Side-chain replacements in an antibody Fv modelled against a ParE toxin

The target was the ParE toxin of a type II toxin-antitoxin system, parDE, from Chitinophaga. Every structure and outcome here was computed, and no affinity was measured.

Target sequence: MSYTIAYQKVAIEEYELAIDWYAERSEQAAENLVIAIKEKLDLLRTEPDRYRKTYRQFREVALKKYPYSIVYFINEADKMVIITSIYHHKRSPLNKYKKK

Starting design: VH: QVQLQESGPGLVKPSETLSVTCTVSGGDISAEGAEHGWIRQPPGKGLEWIGSIYSDGSTYYNPSLKSRVTISVDTSKNQFSLKLSSVTAADTAVYYCARDREYPSLFSEGLIPTGFRHWGQGTLVTVSS VL: DIQMTQSPSTLSASVGDSVTITCRASQSNDAGLAWYQQKPGKAPKLLIYKASRPASGVPSRFSGSGSGTEFTLTISSLQPDDFATYYCQQKYGNLYTFGQGTKLEIK

Co-folded model of the target and the binder:
């Protein structure tokens, strides 16, 4: 069974800022970050409940070798995974689940 | 970090071909999503985009210059070059090479659009007898 | 083709001021709109892309806004290092067009 992935606006912005930060410093690191994110998204398409809830309906999966986690929830009725944040671990946790 | 360096003759005679080469280090000229461009600036004047070449080999040129411009790549040397034919004094300018690399978007099959992030220091090319 | 009109051509201001530079495009393309800073004898430096996205390392006092055919660069609380020439640039259909530039000078 395959889930469709959708993205909240803030998650798109956080991804682009993270890519930009690494691209200025090391294009290889930016490329590897894209790969790392896409590999986790592929897992979420097939096994979105693999990672346990961390707060209410939200789940998160940490990236190896990068200080980011993908924060998401599952809409079972529509078979969708909603990515709400590409969250940098050093940001305030009070902002992790805020809607924007 | 990506660095770009222009090289070439600083003096070109009228009616001849201007040629400048840019050497790229810290980044692969053939990297997916890479764009390499040439921009010029006549002394005391503004910037003018000349053209760009993409990693897939496609080229795009400023329509006002298109008939005289060729941009090419030498992947073995990690270099790209500008040739501008039939030059006049109006082509006297500082010539900059520039690079950007566009990465995949999450929500579409496209690339994240950006501007030129990396620039060479520029090289003055004077057209004079 | 895209025409870009940038105003003003010259802007005088003091340290601590806030200034706005305007760029008007003949065609709308927010995604391809960028702003650059250039100091004498130096290459341009990317400040803003996608009309409002600051490039990495750019101080927060630089902000871009606008949509459609009118775009602005705002520099709040000017610092001595901010006196330079600023260019807008649009990418439309794989073609680039620069504005003519705005020289920001000390009053």

H: and L: mark the antibody's heavy and light chains, each numbered sequentially, and unprefixed residues belong to the target. The starting design lay against a largely helical surface. In CDR-H3, H:Y103, H:P104, H:L106 and H:F107 covered a hydrophobic stretch that included Y7, I12, Y15, I19, A30 and V34. Nearby, H:R99 formed a salt bridge with E27, H:R101 with E27 and E31, and H:R117 with D20. From CDR-L2, L:K50 and L:R53 paired with E16, while L:S56 hydrogen-bonded to D20, E24 and R25. Each round was built on and compared with the best design so far, called the reference.

Round 1 tried H:P104K+L:K50Y, and predicted affinity was far lower. In the reference, H:P104 packed against V34 and hydrogen-bonded to Y15 through its backbone, while L:K50 paired with E16. The variant could not be placed reliably, so its contacts were unknown. Removing a positive charge beside E16 may have hurt, but the replacements were not tested separately.

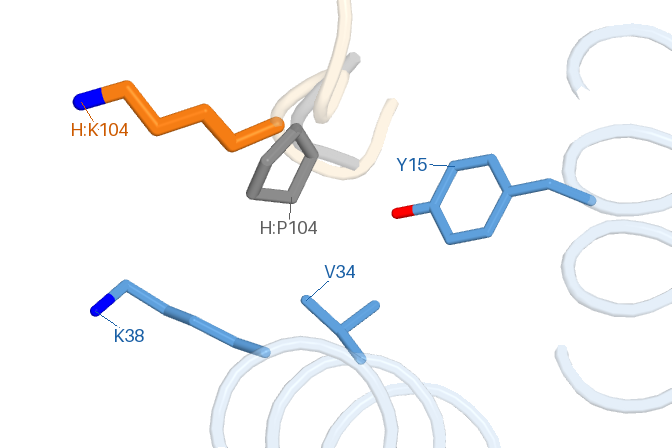
H:P104K near Y15, V34 and K38, with the old side chain gray, the new one orange and target residues blue. Each close-up shows one of several predicted models, with close polar atoms joined by dashes; the text counts only contacts that most of the models share.

In round 2, H:G27S gave a poorer predicted binder. This CDR-H1 glycine had only grazed the target's E27, and serine added a hydrogen bond to it. That gain did not explain the decline, though the loop may have needed glycine's backbone freedom.

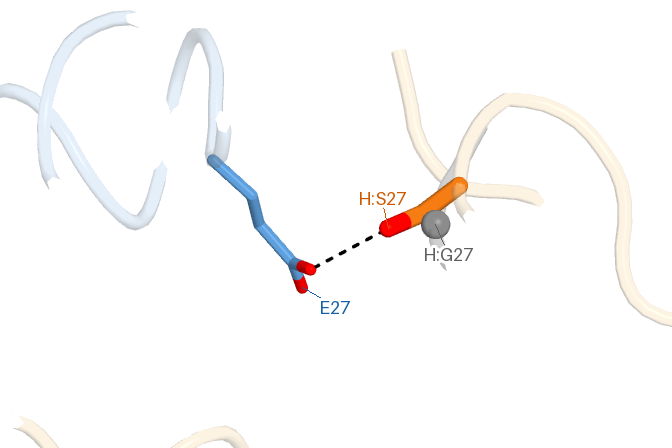
H:G27S beside the target's E27.

Round 3 made H:F107K, which raised predicted affinity and became the reference. Lysine packed against Y7 and I12 as the phenylalanine had, and the H:S105 backbone gained a hydrogen bond to K38. The aromatic ring appeared dispensable: lysine's methylene chain can supply packing, and its charge may have suited this acidic face.

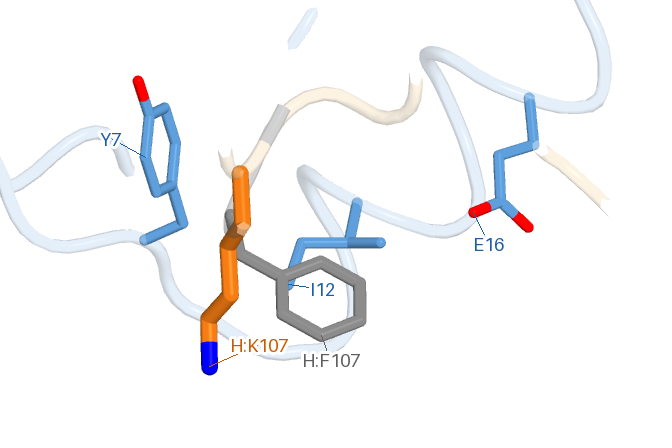
H:F107K with Y7, I12 and E16.

With H:Y103L+L:S56Y in round 4, the design was much less likely to bind, by the model. H:Y103 had spanned I19, A23, A30 and V34, whereas the smaller leucine reached only I19. Tyrosine at L:56 merely brushed E24 and lost the serine's hydrogen bonds to D20 and R25. Either loss could have contributed.

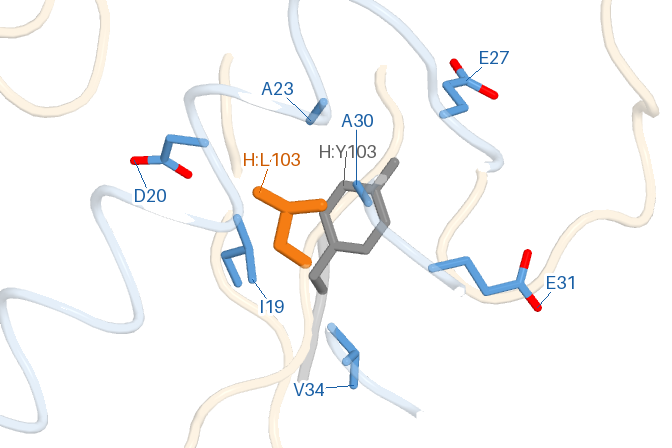
H:Y103L among I19, D20, A23, E27, A30, E31 and V34.

Round 5, H:R101K, left predicted affinity about level, and the reference stayed. Arginine had formed salt bridges with both E27 and E31, while lysine kept the one to E31 and packed against both. Small contacts shifted elsewhere. Either positive side chain seemed adequate beside these glutamates.

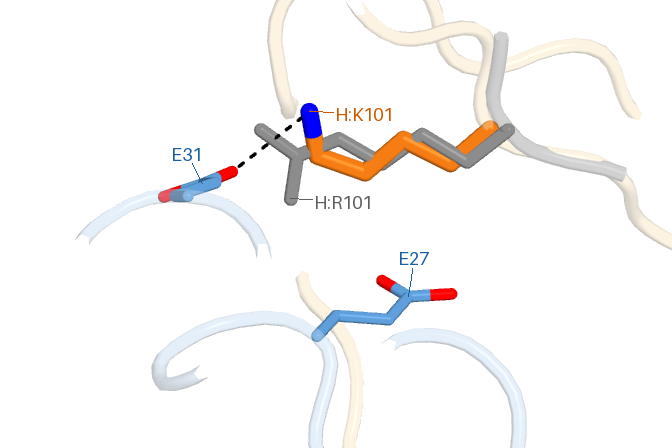
H:R101K near E27 and E31.

H:P104N+L:S56H, in round 6, produced a far poorer predicted binder. Asparagine retained the backbone bond to Y15 but not the proline's packing on V34. Histidine lay against W21 and E24 and still bonded to R25, but no longer to D20. The bond from H:S105 to K38 and the packing of H:R101 on E27 also went, so the losses were spread across the interface.

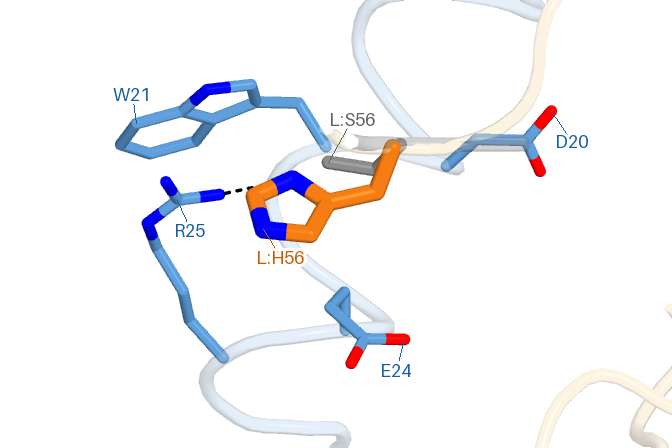
L:S56H with D20, W21, E24 and R25.

Round 7 combined H:L106F+L:P54G and lowered predicted affinity. H:L106 had rested on Y7, I12 and Y15, and phenylalanine extended this to A11, I37, L41, I83 and I86. Glycine lost the proline's faint contact with D20. Elsewhere, H:R117 gained a salt bridge to E24 and H:S105 lost its bond to K38. A crowded pocket or a loosened CDR-L2 might have outweighed the broader packing.

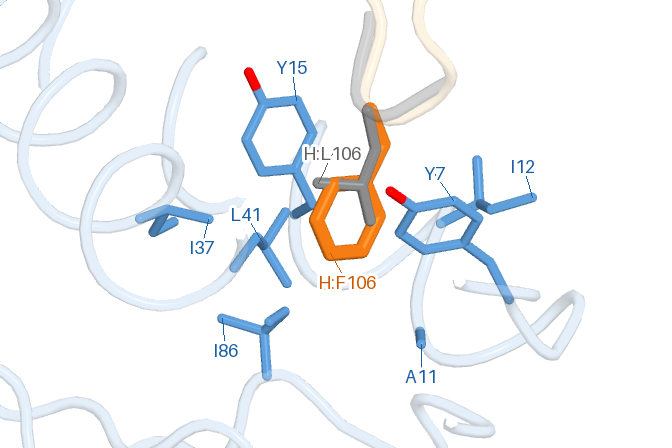
H:L106F among Y7, A11, I12, Y15, I37, L41 and I86.

In round 8, H:R101A+H:L106M made binding far less likely in the model. Methionine kept the leucine's packing and added I86, but alanine could form no salt bridge with E27 or E31. H:Y103 also lost V34, and H:S105 lost K38. Since lysine had been tolerated at H:101, the missing charge was the likelier cause.

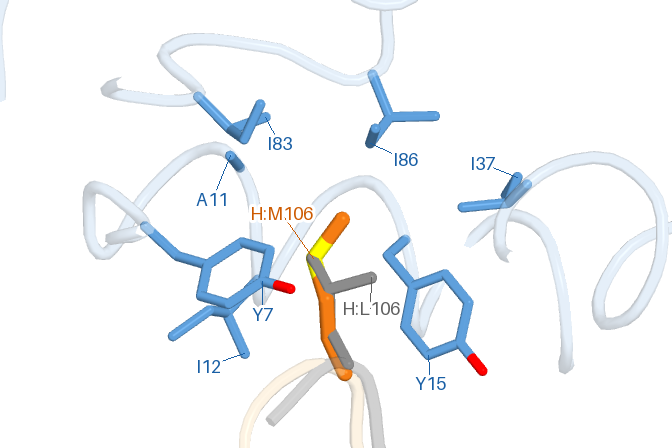
H:L106M with Y7, A11, I12, Y15, I37, I83 and I86.

Round 9 introduced H:S105R+H:L106R, and predicted affinity fell steeply. No dependable pose emerged. The serine's backbone had bonded to K38, and the leucine had occupied a hydrophobic pocket. Arginines here could plausibly have repelled K38 and forced a charge into nonpolar surroundings.

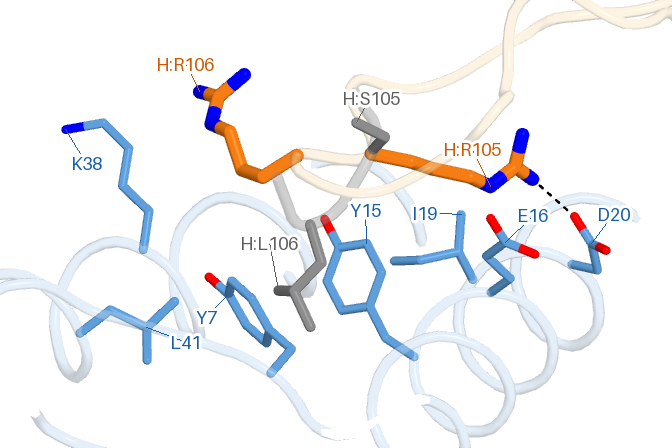
H:S105R and H:L106R with Y7, Y15, E16, I19, D20, K38 and L41.

The round 10 pair, H:P104H+L:S56F, was a poorer predicted binder. Histidine kept the backbone bond to Y15 and lost V34. Phenylalanine packed on W21 and E24 but made neither of the serine's bonds to D20 and R25. Every ring tried at L:56 had now accompanied a decline, though always with another replacement.

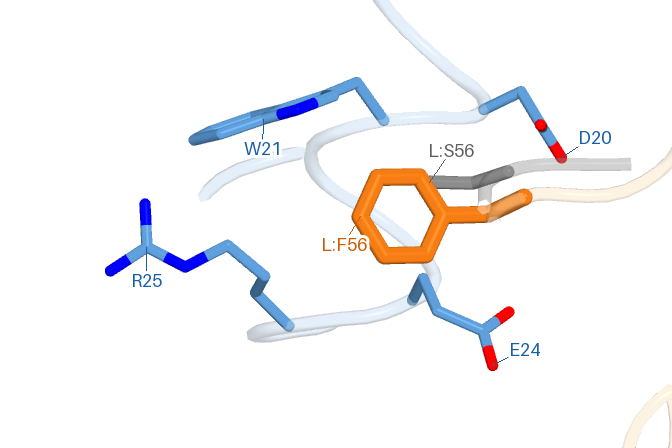
L:S56F beside D20, W21, E24 and R25.

Round 11 tested H:L106I+H:R117K, a better predicted binder that became the reference. Isoleucine preserved the packing on Y7, I12 and Y15, reached I86 and added a backbone hydrogen bond to Y7. H:K117 maintained the salt bridge to D20. L:S56 gained a bond to E24, while H:S105 lost K38 and H:K107 lost I12. The branched isoleucine may have seated the loop better against the strand carrying Y7, although its effect was not isolated.

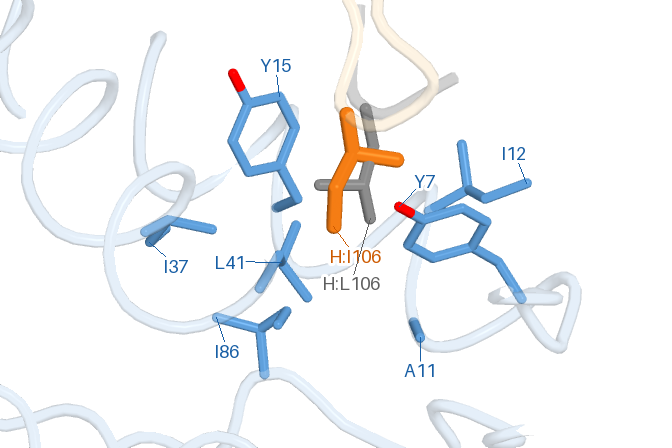
H:L106I among Y7, A11, I12, Y15, I37, L41 and I86.

For H:P104E+H:K107Y in round 12, predicted affinity was much lower. Glutamate traded the V34 contact for a salt bridge with K38. Tyrosine kept the lysine's contact with Y7, added I12 and hydrogen-bonded to E16. However, H:I106 lost I12 and I86 while gaining I37. A shift in that pocket, or the more negative loop facing an acidic surface, may have cost more than the new bonds returned.

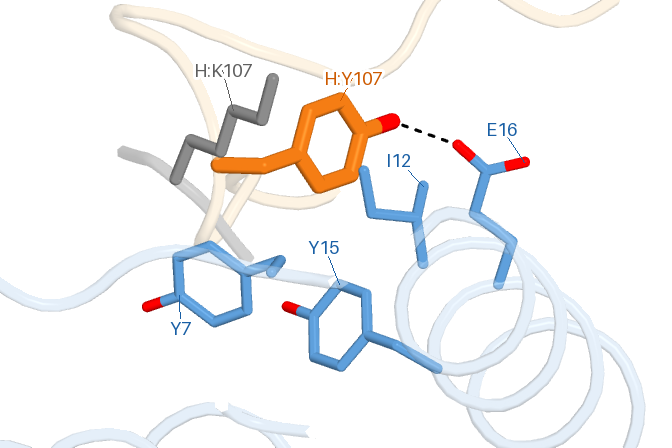
H:K107Y with Y7, I12, Y15 and E16.

Round 13 brought H:P104K+L:A55R, which was more likely to bind, by the model, and was carried forward as the reference. The CDR-L2 alanine had scarcely reached D20, whereas arginine formed a salt bridge with E24. H:K104 kept the backbone bond to Y15 without packing on V34. L:Y49 gained a hydrogen bond to D20 and H:Y103 reached E31, while H:I106 and H:I112 lost some packing. The new salt bridge was a plausible source of the gain. H:P104K had also appeared in round 1, which cast suspicion on L:K50Y there, though the backgrounds differed.

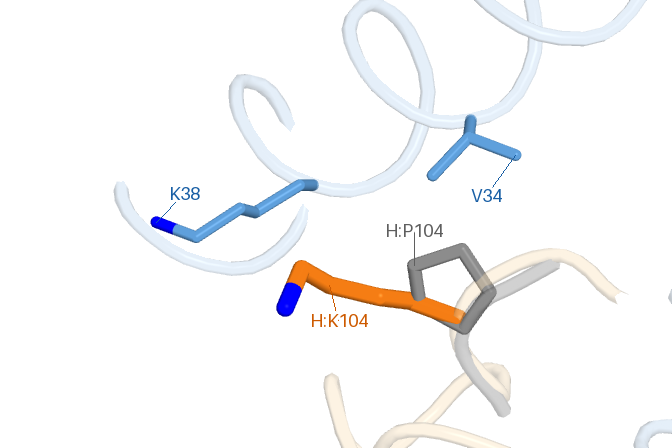
H:P104K near V34 and K38.

In round 14, H:T114S+H:G115P reduced predicted affinity. Neither CDR-H3 position held a steady target contact before or after. Even so, H:R101 and H:Y103 stopped packing on E31, and packing appeared on E27, V34 and I12. Proline restricts the backbone far more than glycine and may have reshaped the loop.

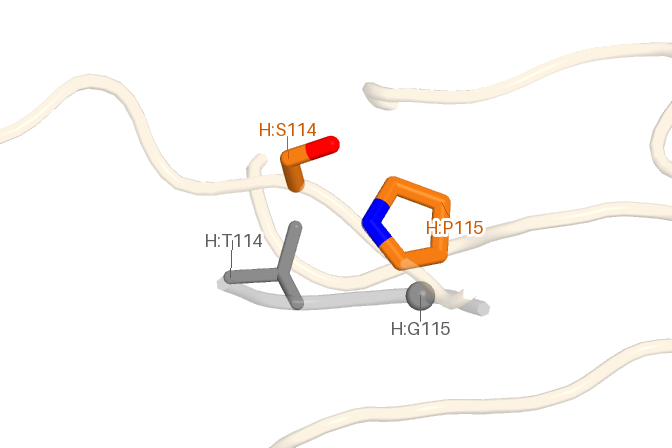
H:T114S and H:G115P, with no target residue close enough to draw.

Round 15, H:R101A+H:K104R, yielded a much poorer predicted binder. The model found no reliable placement. Arginine preserved the charge at H:104, where the contact with Y15 had come from the backbone, whereas alanine removed the partner of E27 and E31. As in round 8, suspicion fell mainly on H:R101A.

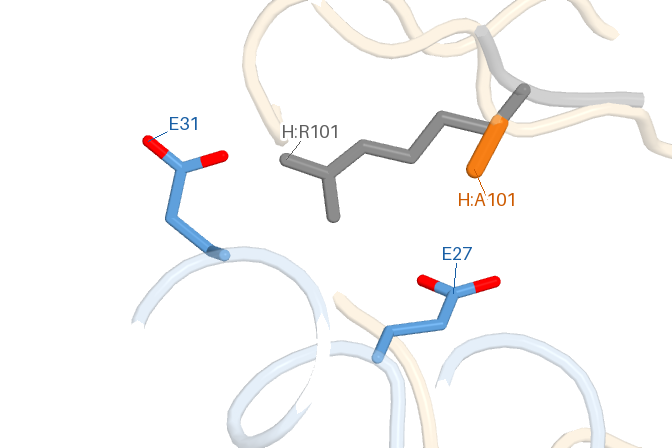
H:R101A near E27 and E31.

With H:R101K+L:A31D in round 16, predicted affinity was essentially unchanged, and neither replacement was kept. Lysine again held the salt bridge to E31 and only packed on E27. L:31, in CDR-L1, had no steady target contact as either residue. Modest gains along CDR-H3 came with the loss of the bond from L:Y49 to D20.

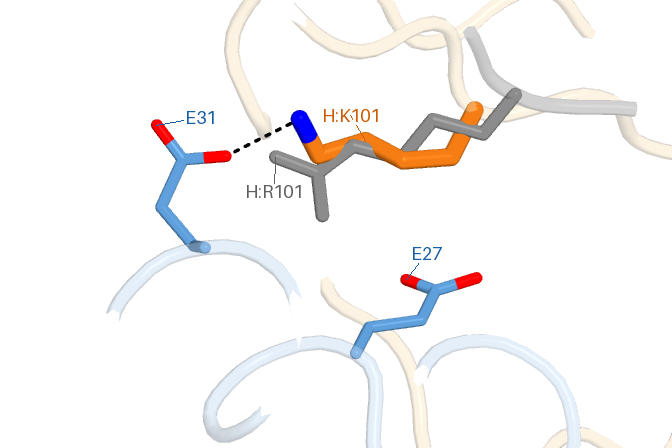
H:R101K beside E27 and E31.

Round 17 made L:Y92R, a comparable predicted binder that did not displace the reference. Neither side chain at this CDR-L3 position engaged the target steadily, and the only gain was H:Y103 packing on V34. Positive charge with no partner in reach seemed to offer little.

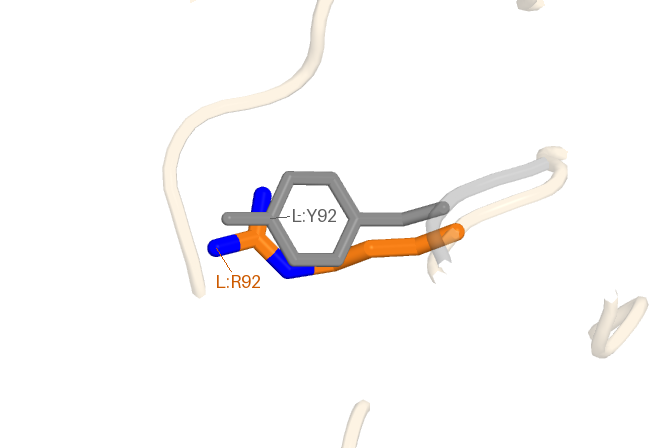
L:Y92R, with no target residue near enough to show.

In round 18, H:R101A+L:R53Y left the design far less likely to bind, by the model. Its pose was too uncertain to read. The replaced arginines had paired with E27 and E31 (H:R101) and with E16 (L:R53), so charge pairing was probably lost at separate parts of the acidic face.

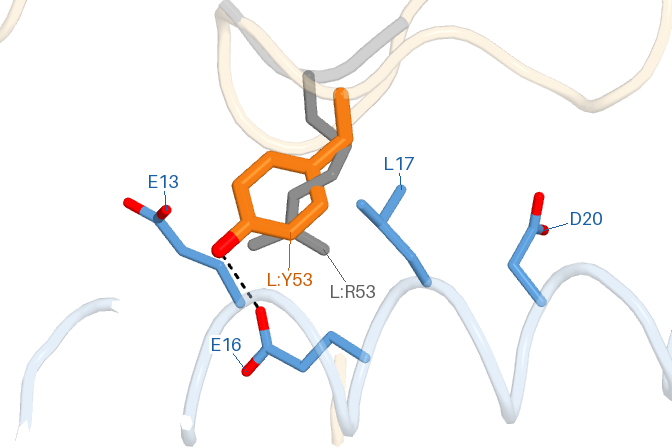
L:R53Y with E13, E16, L17 and D20.

The best design overall came from round 13 and carried H:P104K+H:L106I+H:F107K+H:R117K+L:A55R. It was a far better predicted binder than the start, with a confidently modelled interface.

Final design: VH: QVQLQESGPGLVKPSETLSVTCTVSGGDISAEGAEHGWIRQPPGKGLEWIGSIYSDGSTYYNPSLKSRVTISVDTSKNQFSLKLSSVTAADTAVYYCARDREYKSIKSEGLIPTGFKHWGQGTLVTVSS VL: DIQMTQSPSTLSASVGDSVTITCRASQSNDAGLAWYQQKPGKAPKLLIYKASRPRSGVPSRFSGSGSGTEFTLTISSLQPDDFATYYCQQKYGNLYTFGQGTKLEIK

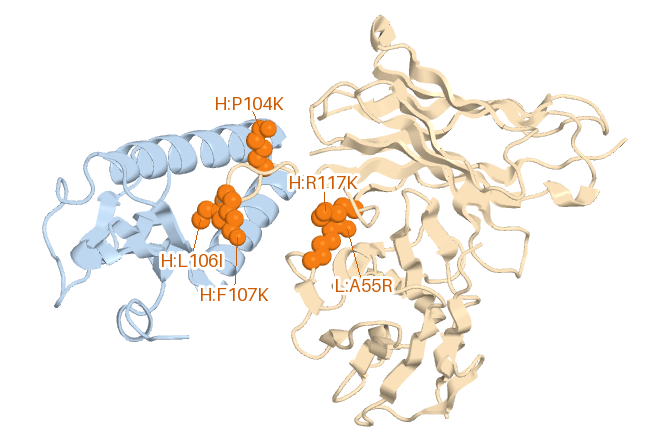
The whole final complex, with the target pale blue, the binder pale orange and side chains that differ from the start as orange spheres.

The predictions favored hydrophobic packing from CDR-H3, flanked by positive side chains placed within reach of the target's glutamates. The packing came from a large aromatic at H:103, across I19, A23 and A30, and a branched aliphatic at H:106, against Y7, Y15 and I86. Lysine was preferred to phenylalanine at H:107, and lysine could also serve at H:104, whose backbone bonded to Y15. The charge pairs were H:R99 with E27, H:R101 with E27 and E31, L:R53 with E16 and L:R55 with E24, and lysine did about as well as arginine at H:101. The framework added H:V2 against E27 and L:Y49 bonded to D20.

The predictions disfavored serine at H:27 and, with less certainty because they were tried only in pairs, removing the charge at H:101, L:50 or L:53, shrinking H:103, putting arginines at H:105 and H:106, placing rings at L:56 and introducing proline at H:115. Added contacts alone were a poor guide, since several designs gained them and still fell in predicted affinity.